The target is a Cro/Cl family transcriptional regulator from Betaproteobacteria.

Target sequence: MQNTSPVGCAAQFVGGLTVLARILEVAPPTVHEWKVGKRPVPAARCLAIELATKGTVTRKQLRPDDWHKYWPELAQAPANTAQAATETVAGQGA

Starting binder sequence: SFWDLVEEAEAKLTPEERREFRRILFSDAPPEEGYRRFRAFMRRLARKDERLARRLLRLWGRYP

In silico complex, binder last:
């Protein structure tokens, strides 16, 4: 039975909770709190986790209830690939 | 940052103490046991540098 949170999956990918904590420059208990859901992963941290796991753990997975508020562009991306980047969303950074 | 303080602490430790510290930091122990081991190690570090030990323990304990 595979019952691992997204943060738990990220930790397994990089080699452990403390390894992930070091990559993110936070104390190990912080990552544990994210893993067990005691505190949400801050939106600002989600991309770093996604990148550390080479996309196997995504920002949508890390904040499933409100990712759309932070990264609305992900609603139109097909299966997390780059070929959909030609859409005409004339977004300004900000 | 926490890891900057870890590096500072390791500079004051013997190689044997550094190995013990890393075992605590990278342990798979339950959170309560991890905290107890970390706190006990910080009491030993405090004999060498009390302020550094308190800063590390404060950052570790923020989740309670």
């Amino acid at each position: 039975m595979q019952n691992t949170s997204p943060v738990g999956c990220a930790a397994q990918f990089v080699g452990g909770l403390t390894v992930l904590a070091r990559i993110l420059e936070v104390a190990p208990p912080t990552v544990h709190e994210w893993k067990v859901g005691k505190r949400p992963v801050p939106a600002a941290r989600c991309l770093a986790i996604e990148l550390a796991t080479k996309g196997t753990v995504t920002r949508k997975q890390l904040r499933p209830d409100d990712w759309h508020k932070y990264w609305p562009e992900l609603a139109q991306a097909p299966a997390n690939t780059a070929q959909a980047a030609t859409e005409t969303v004339a977004g300004q950074g900000a | 940052s926490f890891w900057d303080l870890v590096e500072e602490a390791e500079a004051k430790l013997t190689p044997e103490e550094r190995r013990e510290f890393r075992r605590i930091l990278f342990s798979d122990a339950p959170p309560e046991e991890g905290y107890r081991r970390f706190r006990a190690f910080m009491r030993r570090l405090a004999r060498k540098d009390e302020r550094l030990a308190r800063r590390l323990l404060r950052l570790w304990g923020r989740y309670p």

All structures and binding effects described here are predicted by computation, and none is measured in a laboratory.

## Mutant 1: F2V

What happens when F2, in the binder's first helix, becomes a smaller valine?

Result: F2V is inferior by the score, so the starting design remains the reference. F2 lies against the target's A27 and P28, whereas the mutant cannot be placed reliably on the target. In this design, valine may be too short to replace the ring.

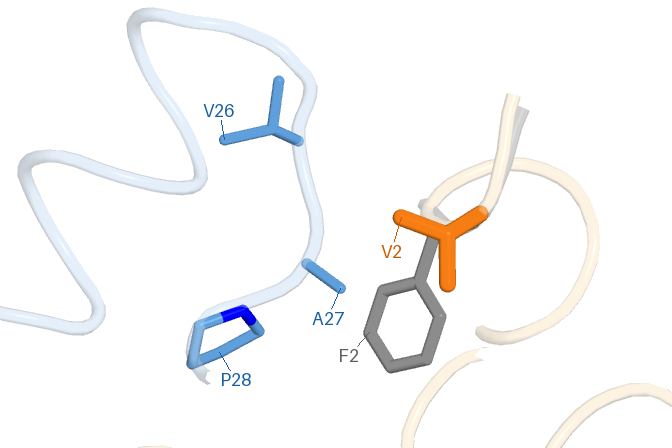
F2V beside target V26, A27 and P28, with the old side chain in gray, the new one in orange and the target's residues in blue. The close-ups each come from a single predicted structure, whose polar contacts are dashed; some don't hold up in repeat predictions, and the text doesn't count them.

## Mutant 2: F26Y

Does adding a hydroxyl through F26Y, in the binder's second helix, make a difference?

Result: Predicted affinity is higher, and F26Y becomes the reference. Tyrosine keeps the ring's contacts with target T18 and V19 and adds a hydrogen bond to target R22. The likely benefit is a new polar interaction at no cost in packing.

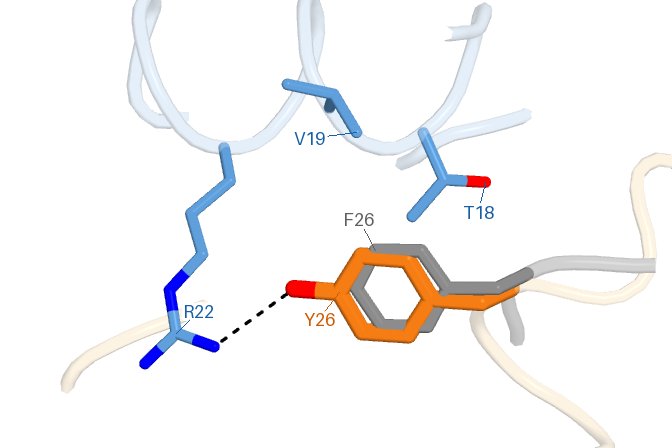
F26Y with target T18, V19 and R22.

## Mutant 3: L25A and L59Q

How does the binder fare with L25A in its second helix and L59Q in its fourth?

Result: The pair is far inferior by the score and is dropped. In the reference, L25 hydrogen-bonds through its backbone to target T18, and L59 only grazes target A27. The mutant has no dependable binding position. Alanine could make the same backbone bond, so the leucines may instead support the binder's shape, though their effects cannot be separated.

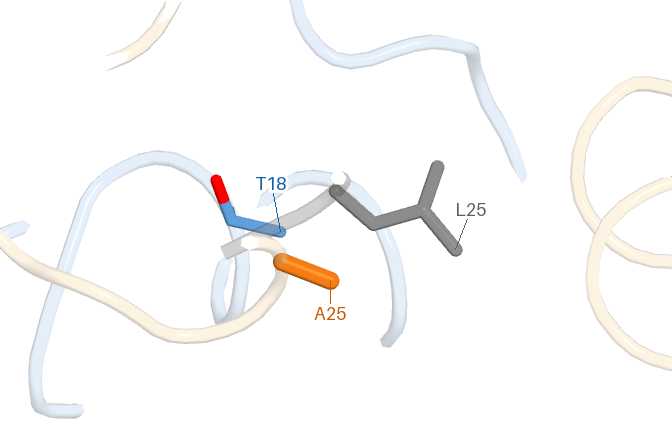
L25A next to target T18.

## Mutant 4: E7D and Y26K

What follows from shortening an acid in the binder's first helix, E7D, together with Y26K?

Result: Predicted affinity is much lower, and neither substitution is kept. Both original residues engage target R22, E7 by a salt bridge and Y26 by a hydrogen bond. No clear docking emerges for the mutant. Aspartate may fall short of the arginine, and lysine may repel it; either or both could be responsible.

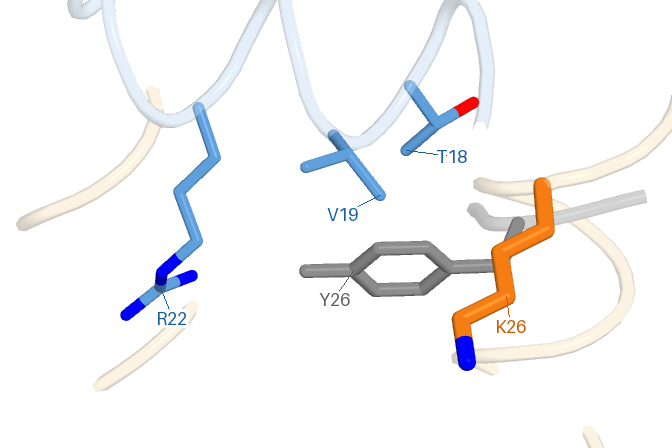
Y26K alongside target T18, V19 and R22.

## Mutant 5: F2D

Can an acid take the place of the binder's F2?

Result: F2D is far inferior by the score, leaving the reference unchanged. The ring's contact with target A27 and P28 gives way to an uncertain complex. Those nonpolar side chains offer no partner for a charge, which probably makes aspartate costly to bury.

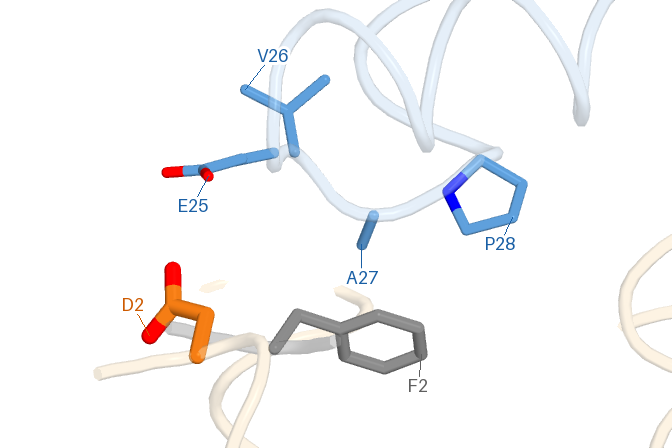
F2D laid onto the earlier design's pose, near target E25, V26, A27 and P28.

## Mutant 6: G61F

What does a large ring do in place of G61, in the binder's fourth helix?

Result: G61F is superior by the score and joins F26Y in the reference. Neither the glycine nor the new phenylalanine touches the target consistently. The gains appear in the binder's tail, where Y63 forms a hydrogen bond to target W34 and P64 settles against target V26. Replacing a flexible glycine may steady the end of the helix and so position the tail.

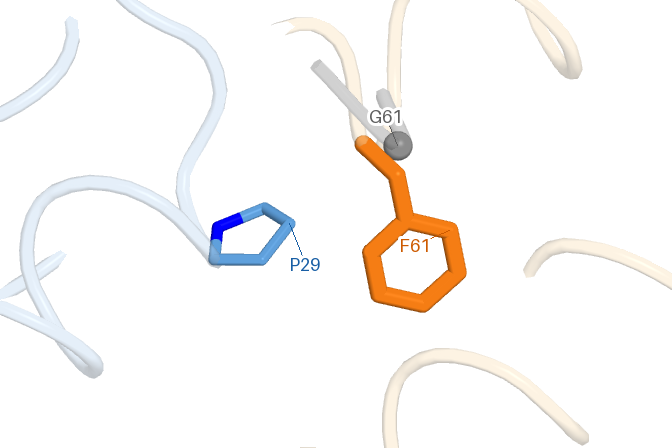
G61F shown with target P29.

## Mutant 7: P64Q

How does the binder respond when its last residue changes through P64Q?

Result: Predicted affinity is lower, so proline stays. P64 rests against target V26, T30 and R45. Glutamine keeps the V26 contact, hydrogen-bonds to the backbone of target A27 and uses its own backbone to bond to R45. These bonds apparently do not repay the loss of proline's packing and rigidity, perhaps because water competes for exposed polar groups.

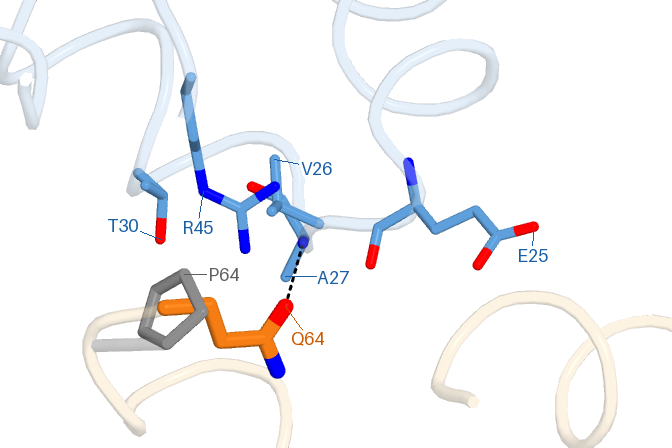
P64Q among target E25, V26, A27, T30 and R45.

## Mutant 8: P31Y

What is the effect of P31Y in the binder's third helix?

Result: By the score, this mutant is far inferior, and it is set aside. P31 sits against target H32, but with tyrosine the binder finds no well-defined position. The larger ring may crowd the histidine, or the helix may depend on proline's constrained backbone.

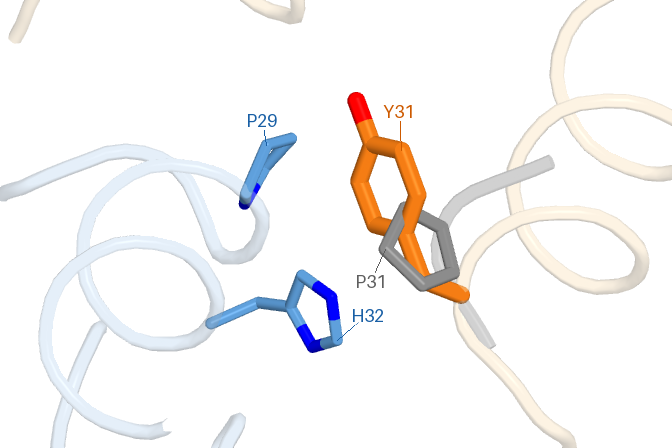
P31Y near target P29 and H32.

## Mutant 9: Y26L

Can leucine, hydrophobic but not aromatic, stand in for the binder's Y26?

Result: Y26L has much lower predicted affinity, and tyrosine is retained. Y26 covers target T18 and V19 and bonds to target R22, while the mutant's docking is unresolved. Phenylalanine also lacks that bond yet docks in the starting design, which suggests that the ring's shape matters in itself.

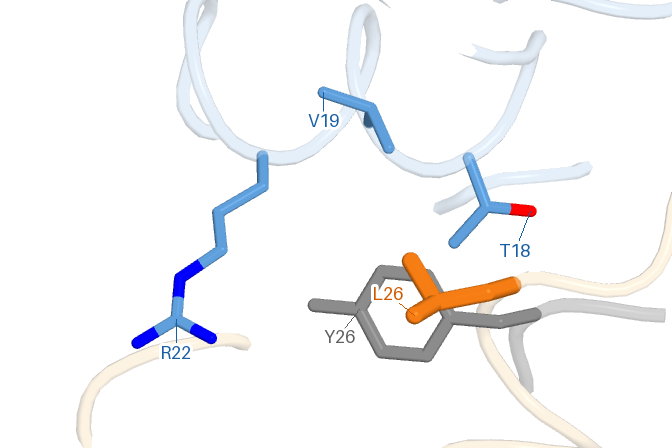
Y26L with target T18, V19 and R22.

## Mutant 10: F2Y

What does an added hydroxyl do at binder position 2?

Result: F2Y is far inferior by the score and is not carried forward. Phenylalanine meets target A27 and P28, but tyrosine yields no trustworthy complex. Its hydroxyl may lack room or a bonding partner here, whereas the same addition at binder position 26 finds target R22.

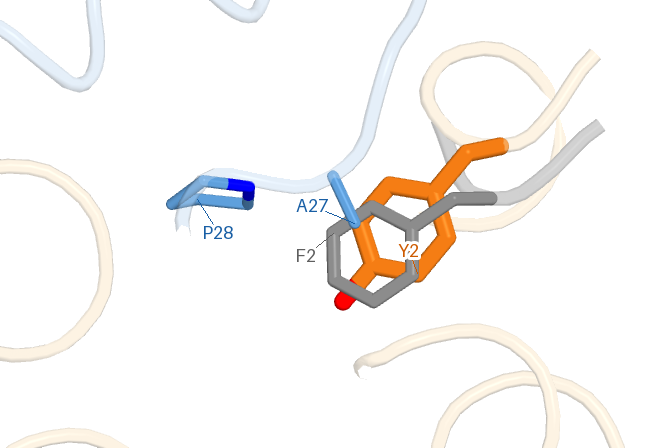
F2Y beside target A27 and P28.

## Mutant 11: R62E

How does a charge reversal in the binder's tail, R62E, play out?

Result: Predicted affinity is lower, and the reference keeps arginine. R62 only brushes target T30. Glutamate hydrogen-bonds to it but comes close to the like charge of target E33. Binder Y35 also gains contact with target P29, while binder P64 loses target V26. Repulsion and the lost packing plausibly outweigh the gains.

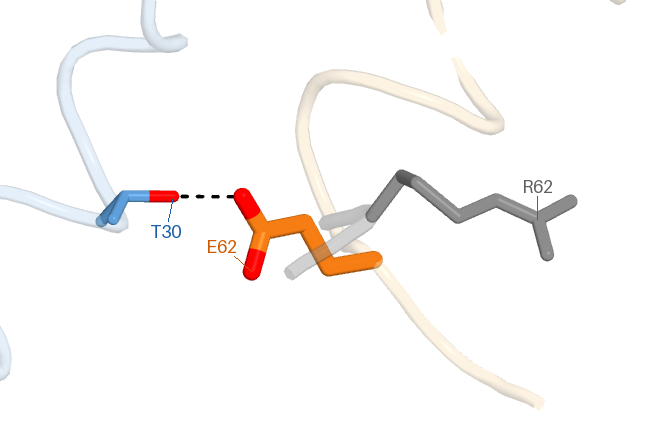
R62E next to target T30.

## Mutant 12: W60K

What happens when W60, in the binder's fourth helix, becomes lysine?

Result: W60K is far inferior by the score, so tryptophan stays. W60 lies across target P28 and P29, and the mutant has no reliable placement. Proline rings pack well against aromatic faces, a surface that a flexible, charged lysine probably cannot supply.

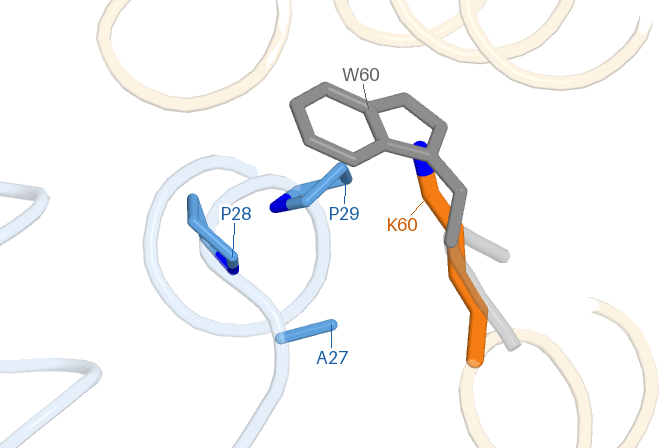
W60K with target A27, P28 and P29.

## Mutant 13: F61Q and P64E

How do two polar substitutions near the binder's end, F61Q and P64E, fare together?

Result: The mutant's predicted affinity is lower, and both are discarded. Like F61, Q61 makes no lasting target contact, while E64 gives up proline's contacts with target V26, T30 and R45. Binder Y63 loses its bond to target W34, although binder W3 gains one to the backbone of target A21. A looser tail is a reasonable explanation, but neither substitution can be singled out.

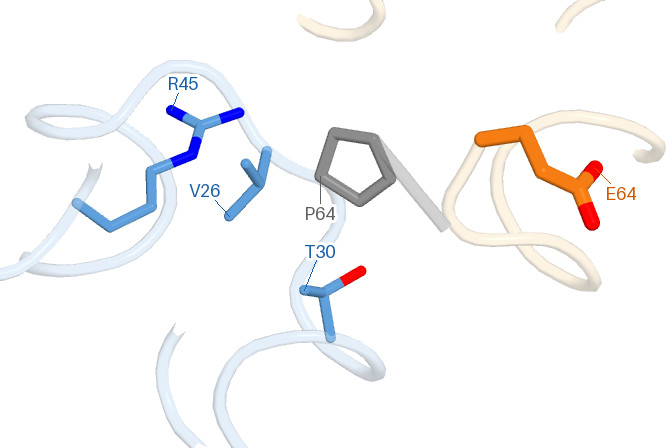
P64E shown with target V26, T30 and R45.

## Mutant 14: W3M

Can methionine fill the role of W3 in the binder's first helix?

Result: Predicted affinity is far lower with W3M, and the reference stands. W3 nestles among target T18, R22, E25 and P28 and hydrogen-bonds to the backbone of target V26. The mutant's position is uncertain, probably because methionine covers less surface and its side chain cannot donate that bond.

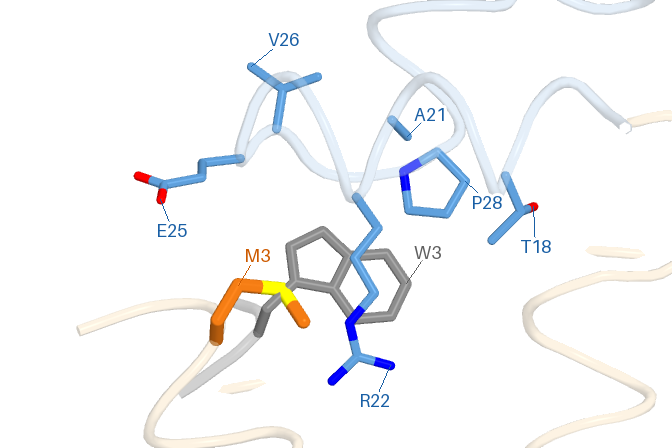
W3M laid onto the earlier design's pose, among target T18, A21, R22, E25, V26 and P28.

## Mutant 15: F2D

Does F2D behave differently now that the reference includes G61F?

Result: It is again far inferior by the score and is dropped. With aspartate replacing the ring against target A27 and P28, no convincing complex is predicted. The altered tail seemingly cannot compensate for a charge at this nonpolar patch.

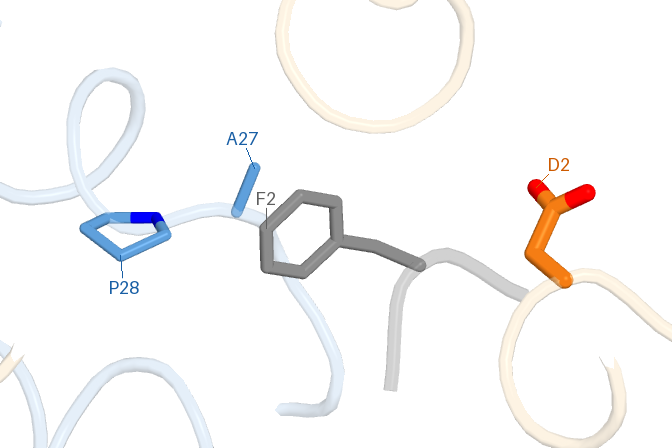
F2D overlaid on the earlier design's pose, beside target A27 and P28.

## Mutant 16: Y26R

What about arginine, with its flat, hydrogen-bonding tip, at binder position 26?

Result: Y26R gives much lower predicted affinity, so tyrosine remains. The defined contacts with target T18, V19 and R22 give way to uncertain docking. Arginine may repel R22, and like leucine and lysine it lacks the aromatic ring that this site appears to favor.

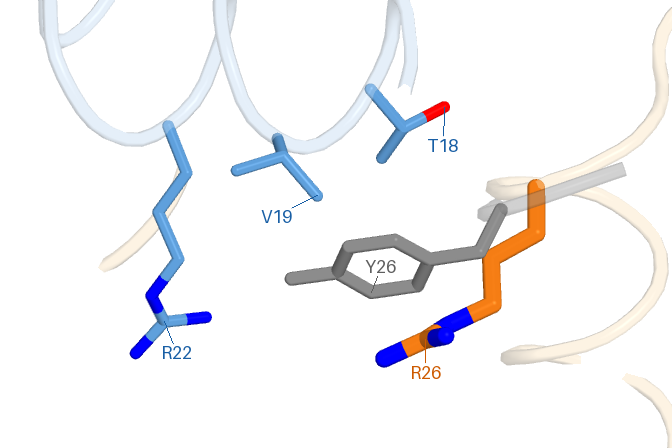
Y26R near target T18, V19 and R22.

## Mutant 17: W3F

Is a smaller aromatic residue interchangeable with the binder's W3?

Result: W3F is far inferior by the score, and tryptophan is kept. The mutant does not settle into a clear binding position. Phenylalanine cannot bond to the backbone of target V26 and offers less surface to target T18, R22, E25 and P28. Together with W3M, this points to a need for tryptophan's size, its ring NH or both.

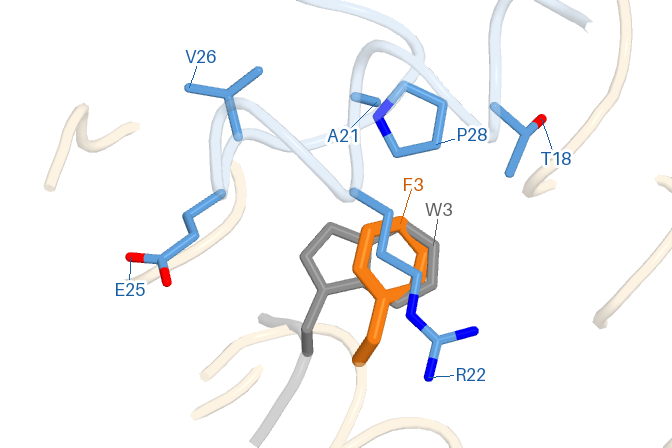
W3F among target T18, A21, R22, E25, V26 and P28.

## Mutant 18: L25F

What comes of enlarging the binder's L25 to phenylalanine?

Result: Predicted affinity is much lower, and L25F is not adopted. L25 bonds to target T18 through its backbone, and the mutant cannot be docked with confidence. That contact does not explain the outcome, since phenylalanine has the same backbone. Leucine's shape may help keep it in position.

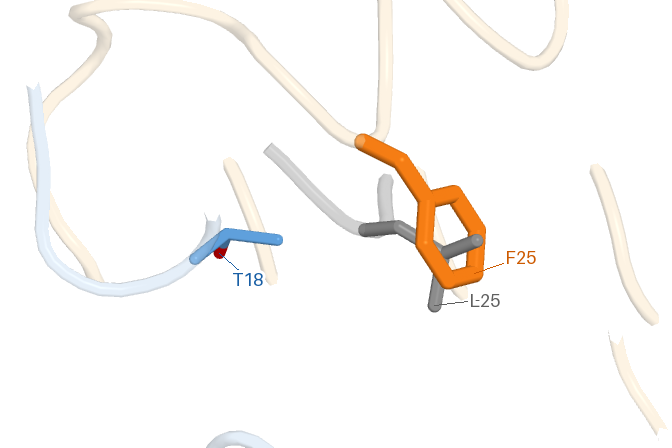
L25F beside target T18.

## Mutant 19: F2V and L59E

How does F2V fare in the present reference when paired with L59E in the binder's fourth helix?

Result: The pair is superior by the score and becomes the reference. V2 contacts target V26 and A27, where F2 meets A27 and P28. E59, like leucine, only skims A27. Elsewhere, binder Y35 gains target P29 and binder W60 gains target A27, while binder P64 loses target V26.

This redistributed packing may account for the gain. F2V alone is inferior in the starting design, but this mutant also carries F26Y, G61F and L59E, so neither new substitution can take the credit alone.

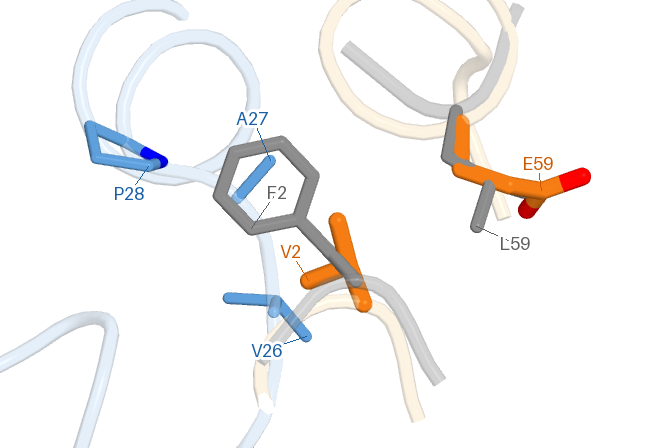
The F2V and L59E mutant with target V26, A27 and P28.

## What this target wants from a binder

The best design overall is mutant 19, which carries F2V, F26Y, L59E and G61F. It is far superior to the start by the score, and its interface is predicted with confidence.

Final binder sequence: SVWDLVEEAEAKLTPEERREFRRILYSDAPPEEGYRRFRAFMRRLARKDERLARRLLREWFRYP

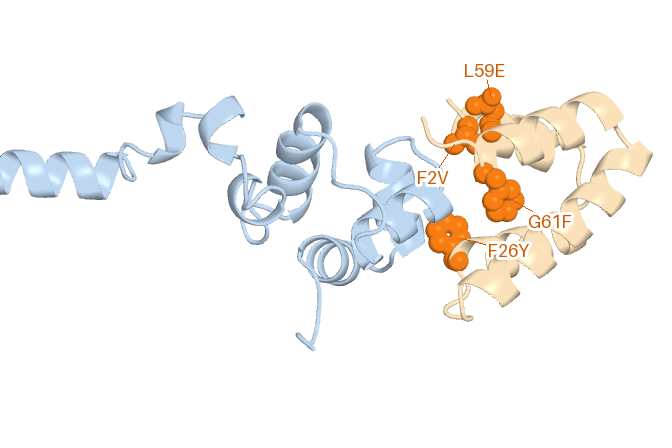
The whole final complex, with the target in pale blue, the binder in pale orange and the side chains that differ from the start as orange spheres.

The predictions favor three aromatic anchors on the binder. W3 fits among target T18, A21, R22, E25 and P28 and bonds to the backbone of V26. Y26 covers target T18 and V19 and bonds to R22, which also forms a salt bridge with binder E7. W60 spans target A27, P28 and P29.

Around these anchors, the predictions favor leucine at binder position 25, whose backbone bonds to target T18, and prolines at 31 and 64, against target H32 and T30 respectively. Binder position 2 suits a nonpolar side chain, either phenylalanine or valine depending on the rest of the sequence. Phenylalanine at 61 appears to help the tail, where Y63 bonds to target W34, and in the final design it joins binder Y35 against target P29.

The changes to avoid, by these predictions, are replacing either tryptophan, removing the ring at 26, putting aspartate or tyrosine at 2, and adding bulky rings at 25 or 31. Like charges near target R22 or E33 also appear unfavorable, as does trading the terminal proline's packing for new hydrogen bonds.